Side-chain replacements in a nanobody against a Fic-like domain protein

The target was the Filamentation induced by cAMP protein Fic-like C-terminal domain-containing protein from Bacillota.

Target sequence: MGEDENNKGAINESVQKLLNVMGNESLPLIEIMRRLNLSHKPTFRKNYLLPALNLQLIEMTIPDKPNSRNQKYRKRT

Starting nanobody, numbered sequentially rather than by an antibody scheme: EVQLVESGGGLVQPGGSLRLSCAASGFSLKYYIMSWVRQAPGKGLEWVSYIFLNGLYINYADSVKGRFTISRDNSKNTLYLQMNSLRAEDTASYYCARGEVGEEEFDVWGQGTLVTVSS

All structures and binding outcomes were predicted by computation, and none was measured.

1. The first variant was I33S+L56P. Binder I33, in CDR1, had rested against target P66 and N67, and binder L56, in CDR2, against target Q56. The variant was predicted to be a poorer binder than the starting design, which remained the best design so far and the basis for further variants. No reliable binding geometry emerged. Either lost hydrophobic contact or a proline constraint on the backbone could have been responsible.

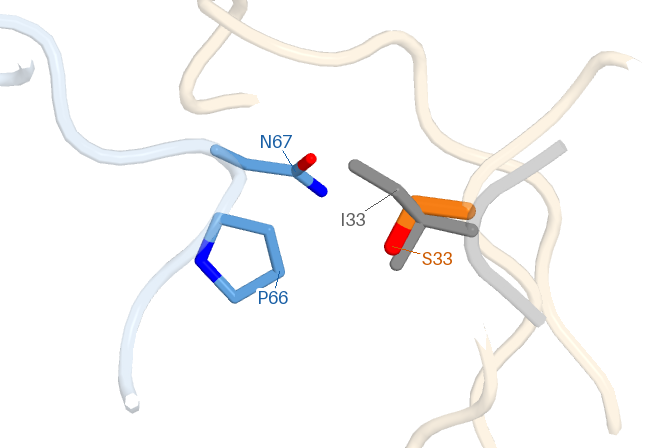
I33S is shown with target P66 and N67, with the old side chain gray, the new one orange and target residues blue. Throughout, dashed lines are the polar contacts of just the one model drawn; the description keeps to bonds found in a majority of the models.

2. In F52Y+E103Q, binder F52 (CDR2) had touched target L50, L53 and M60, while binder E103 (CDR3) had formed salt bridges with target K41 and R45. This variant was expected to bind far worse and could not be placed with confidence. A hydroxyl among hydrophobic residues and a missing negative charge were both plausible costs.

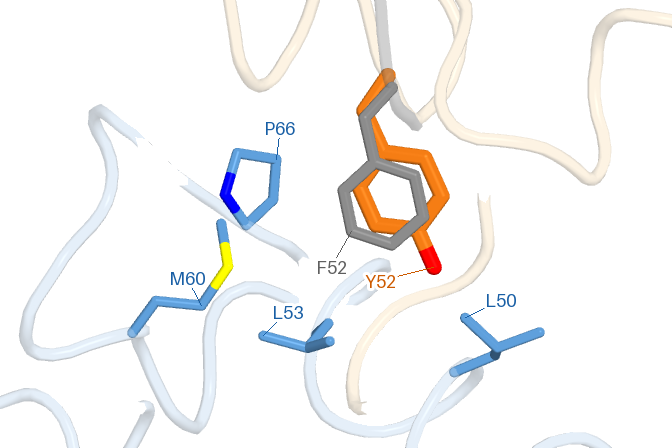
F52Y is shown with target L50, L53, M60 and P66.

3. L53F replaced a CDR2 leucine that had lain against the target's helical L53 and N54. In the prediction, it looked like a step backward. Its placement was uncertain, but the rigid ring may have fitted the helix less well than leucine.

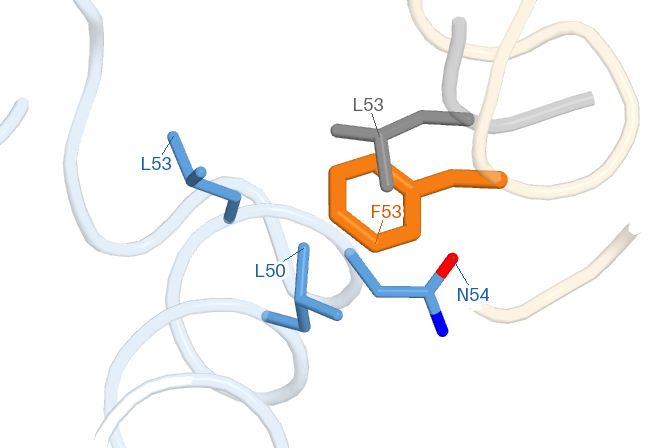
Binder L53F is shown with target L50, L53 and N54.

4. L53Y+Y57V changed the same leucine and binder Y57, a CDR2 residue that had covered target M60 and P63. The pair pushed predicted binding sharply downward. With no dependable complex to inspect, added bulk at position 53 and loss of the ring at 57 both remained possible causes.

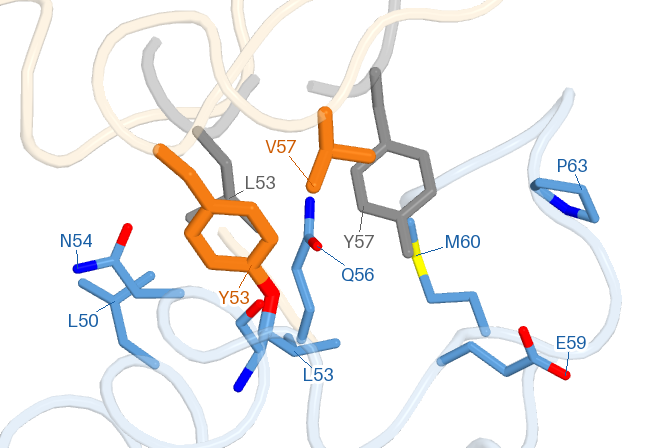
Binder L53Y+Y57V is shown with target L50, L53, N54, Q56, E59, M60 and P63.

5. Y57N+E103Y replaced the ring over target M60 and P63 and the glutamate paired with target K41 and R45. The computed verdict was a large loss. No clear binding mode was found, perhaps because nonpolar contact and charge pairing were removed together.

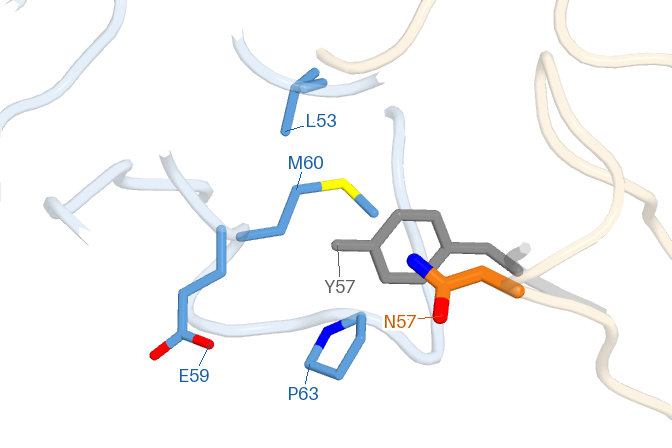
Y57N, laid onto the earlier design's pose, is shown with target L53, E59, M60 and P63.

6. F52S changed only the phenylalanine facing target L50, L53 and M60. Predicted affinity declined steeply. Although the resulting geometry was unreliable, this single replacement suggested that the patch needed more hydrophobic surface than a small, polar serine offered.

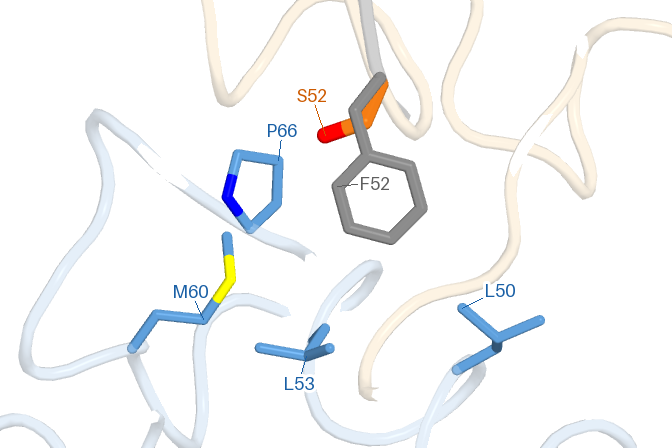
F52S is shown with target L50, L53, M60 and P66.

7. L53A+N59Y altered two CDR2 residues, the leucine against target L53 and N54 and the asparagine against target D64. The variant was modelled as a poorer binder than the best design so far. Its contacts could not be assigned. Alanine may have fallen short of the helix, or tyrosine may have crowded the target loop.

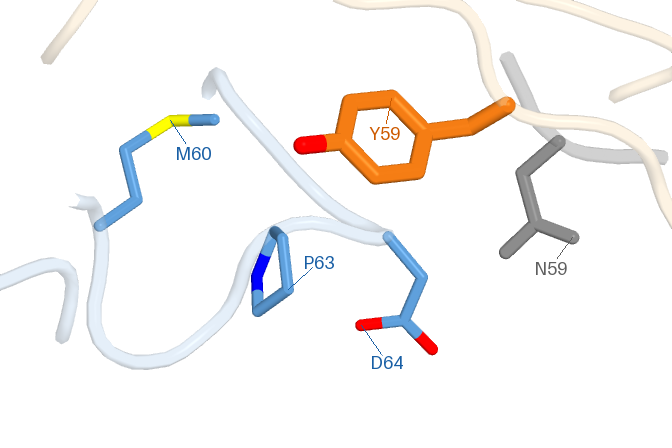
N59Y is shown with target M60, P63 and D64.

8. F52G+E100W replaced the ring against target L50, L53 and M60 and a CDR3 glutamate salt-bridged to target R45. This variant was predicted to bind much worse and had no convincing placement. Glycine offered no side chain and tryptophan no charge, so either could have contributed.

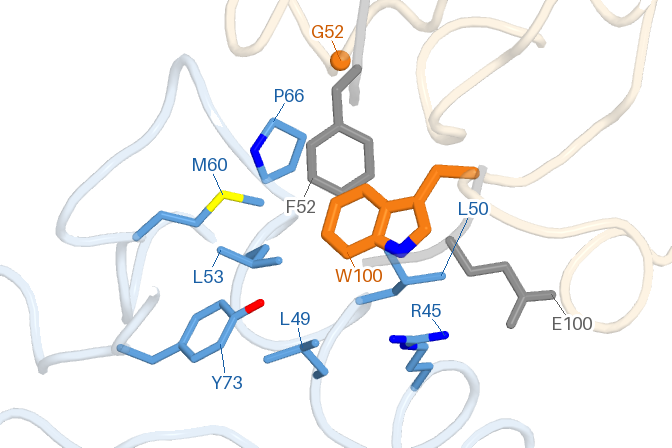
F52G+E100W is shown with target R45, L49, L50, L53, M60, P66 and Y73.

9. F52L+F106Y changed that same ring and a CDR3 phenylalanine that had only grazed target N67. The modelled result looked like an improvement and became the best design so far. Binder L52 merely brushed target L50 and P66, and binder Y106 still grazed target N67. Elsewhere, binder L56 reached target N54, binder Y57 met target L53, and binder G102 formed a hydrogen bond between its backbone and that of target P66. The benefit may have come from this resettling, but neither replacement could be credited alone.

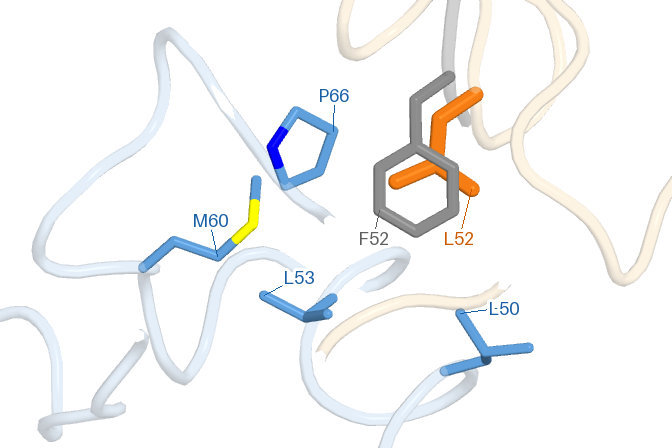
F52L is shown with target L50, L53, M60 and P66.

10. L56R+Y106F replaced the leucine touching target N54 and Q56 and reverted the tyrosine near target N67. The pair moved predicted binding downward. Binder R56 kept only target Q56, while binder F106 still skimmed target N67. The lost contact suggested a cost at position 56, although the reversion could also have mattered.

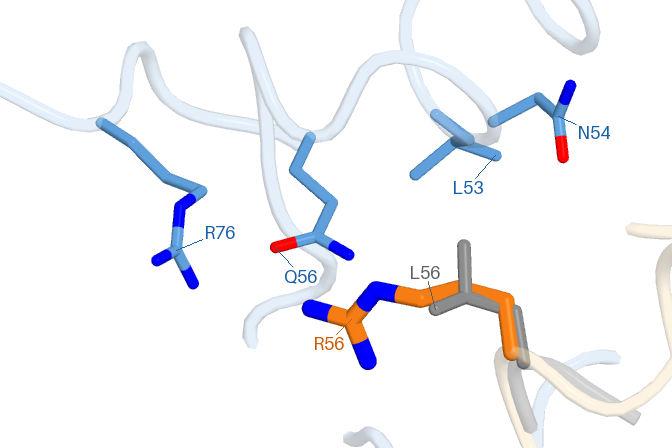
L56R is shown with target L53, N54, Q56 and R76.

11. In L52I+G102Y, binder L52 had lightly touched target L50 and P66, and binder G102 had bonded to the backbone of target P66. The predicted verdict was a heavy loss, with no trustworthy complex. Tyrosine may have disturbed a CDR3 conformation that required glycine, though isoleucine's branching was another possible cause.

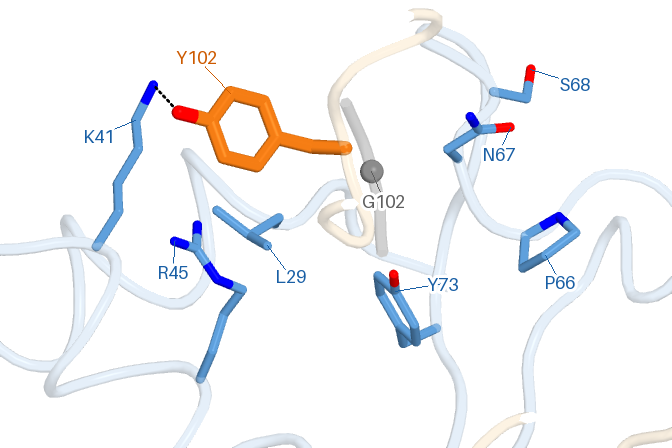
G102Y is shown with target L29, K41, R45, P66, N67, S68 and Y73.

12. G99S changed a CDR3 glycine that had made no consistent target contact. Predicted affinity improved, and the serine joined L52 and Y106 in the best design so far. Binder S99 and the backbone of binder E103 both hydrogen-bonded to target N67, and binder V101 gained contact with target L49. These additions apparently outweighed the loss of binder I33's contact with target N67, binder G102's backbone bond, and a salt bridge from binder E104 to target K65.

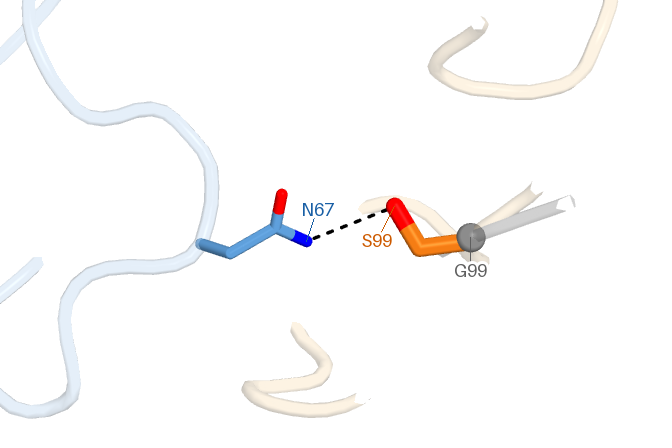
G99S is shown with target N67.

13. E100R+G102P replaced the glutamate paired with target R45 and the glycine that by then just reached target L29 and Y73. The variant was predicted to be a far poorer binder than the best design so far. Its position was unresolved. Repulsion between arginines and proline's restricted backbone were both reasonable explanations.

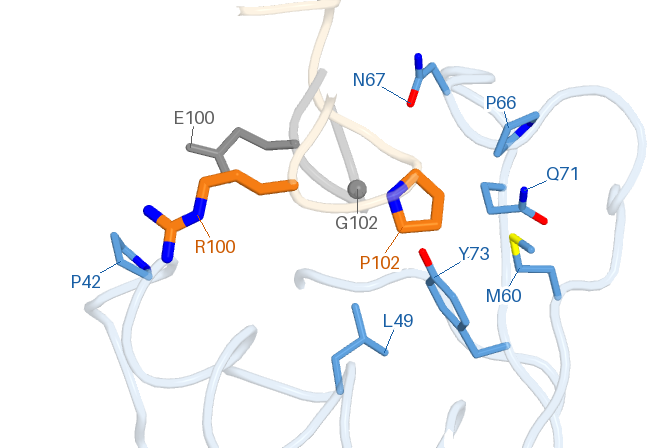
E100R+G102P is shown with target P42, L49, M60, P66, N67, Q71 and Y73.

14. In Y50S+L53I, binder Y50 (CDR2) had hydrogen-bonded to the backbone of target P63 and leaned on target P66, while binder L53 had touched target L53 and N54. This variant was computed to bind far worse. Isoleucine kept the leucine's partners, but serine lost the hydrogen bond and scarcely reached target P66. Neighbouring contacts also shifted, with binder Y57 and N59 bonding to the target backbone at M60 and P63. Losing tyrosine seemed the likelier cause, though it was not tested alone.

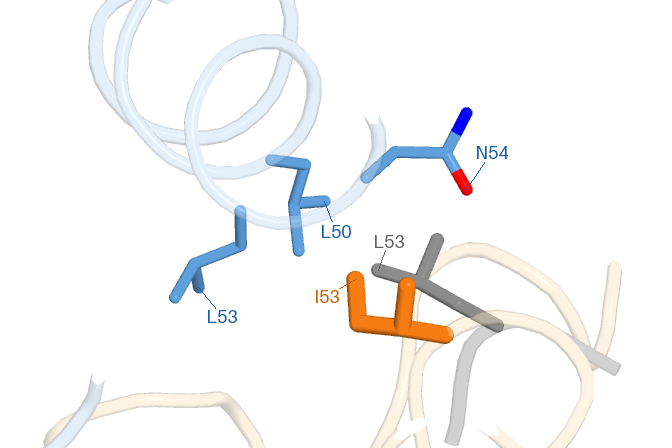
Binder L53I is shown with target L50, L53 and N54.

15. In L56A+V101I, binder L56 had contacted target N54 and Q56, while binder V101 had touched target L49 and bonded through its backbone to target R45. The prediction looked like a setback. Isoleucine kept that bond and contacted target R45, L49, L50 and Y73, but alanine hardly reached target Q56, and binder Y31 lost target L50. The broader contact at 101 apparently did not offset these losses and may have caused crowding.

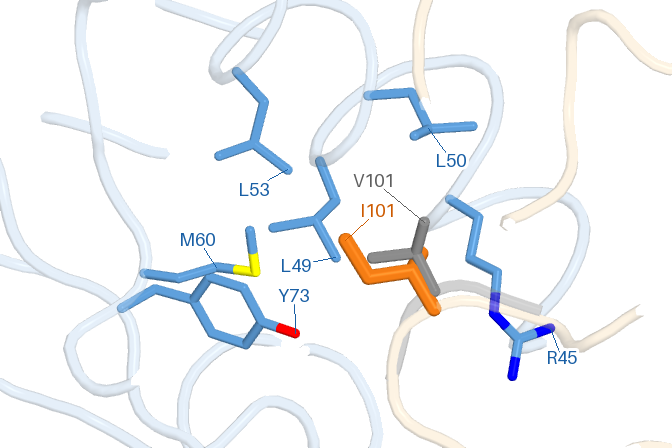
V101I is shown with target R45, L49, L50, L53, M60 and Y73.

16. E100D+E103Y changed both glutamates paired with target R45. Binder E103 had also bridged to target K41 and bonded through its backbone to target N67. The pair drove predicted binding far downward. Aspartate kept its salt bridge, whereas tyrosine only rested against target K41. Binder S99 and V101 lost their hydrogen bonds, although binder G102 and E104 gained backbone ones. The missing charge at 103 was a likely, but not isolated, cause.

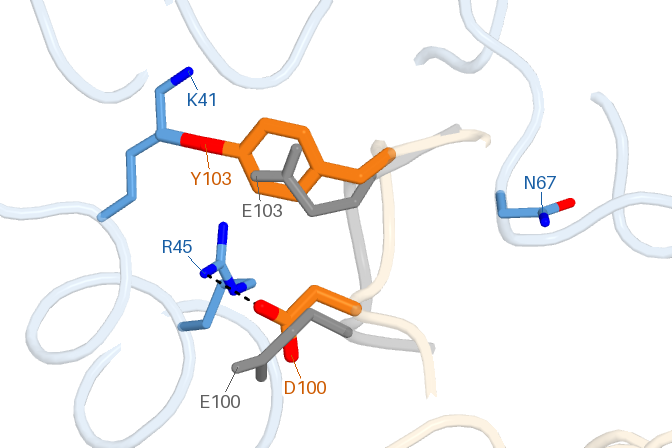
E100D+E103Y is shown with target K41, R45 and N67.

17. In Y31W+L52F, binder Y31 (CDR1) had lain against target L50, which binder L52 only grazed. The computed verdict was a gain, and both replacements were carried forward. Tryptophan spanned target L50 and N54, and the restored phenylalanine contacted target L50 and L53. Binder Y57 traded a hydrogen bond to the backbone of target L53 for contact with target P63, binder N59 bonded to the backbone of target D64, and binder V101 settled against target R45. Together, the larger side chains probably covered the hydrophobic helix face more fully.

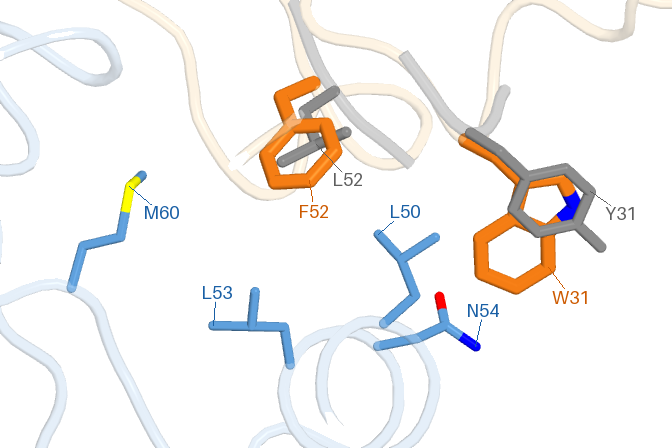
Y31W+L52F is shown with target L50, L53, N54 and M60.

18. I33V+E103I replaced the isoleucine on target P66 and the glutamate engaging target K41, R45 and N67. Predicted affinity fell greatly. Valine kept its contact, but binder I103 only touched target R45, and binder N59 and S99 lost their hydrogen bonds. Binder F52 gained target M60 and P66, which probably could not compensate for those bonds and the missing salt bridges.

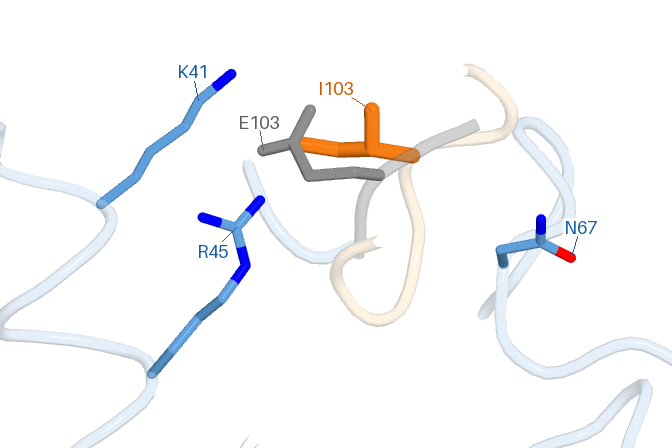
E103I is shown with target K41, R45 and N67.

The best design overall was variant 17, which differed from the start by Y31W+G99S+F106Y, position 52 having returned to phenylalanine. It was predicted to bind far better than the starting nanobody, with a confidently modelled interface.

Final sequence: EVQLVESGGGLVQPGGSLRLSCAASGFSLKWYIMSWVRQAPGKGLEWVSYIFLNGLYINYADSVKGRFTISRDNSKNTLYLQMNSLRAEDTASYYCARSEVGEEEYDVWGQGTLVTVSS

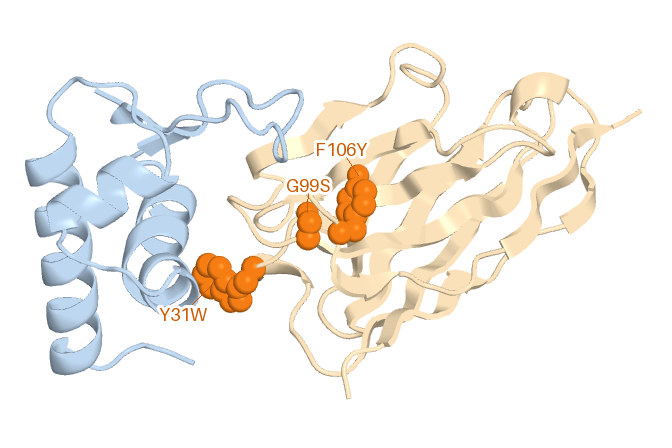
The final complex is shown with the target pale blue, the binder pale orange and the side chains that differ from the start as orange spheres.

The predictions favored large hydrophobic side chains at binder positions 31 and 52, against the target helix bearing L50 and L53. Leucine was also accommodated at 52, but serine was not. Nearby, they favored leucine at binder positions 53 and 56 and valine at 101. Along the target stretch from M60 to N67, the preferred binder residues were I33, Y50 and Y57 for packing, with Y50, N59 and S99 supplying hydrogen bonds. Binder Y106 was retained, though its contacts did not explain any benefit. The target's basic K41 and R45 were best matched by acidic binder residues at 100 and 103. Mostly on the evidence of paired replacements, the changes to avoid were removing those charges, shrinking binder Y50 or Y57, placing an aromatic ring at binder position 53, and putting tyrosine or proline in place of binder G102.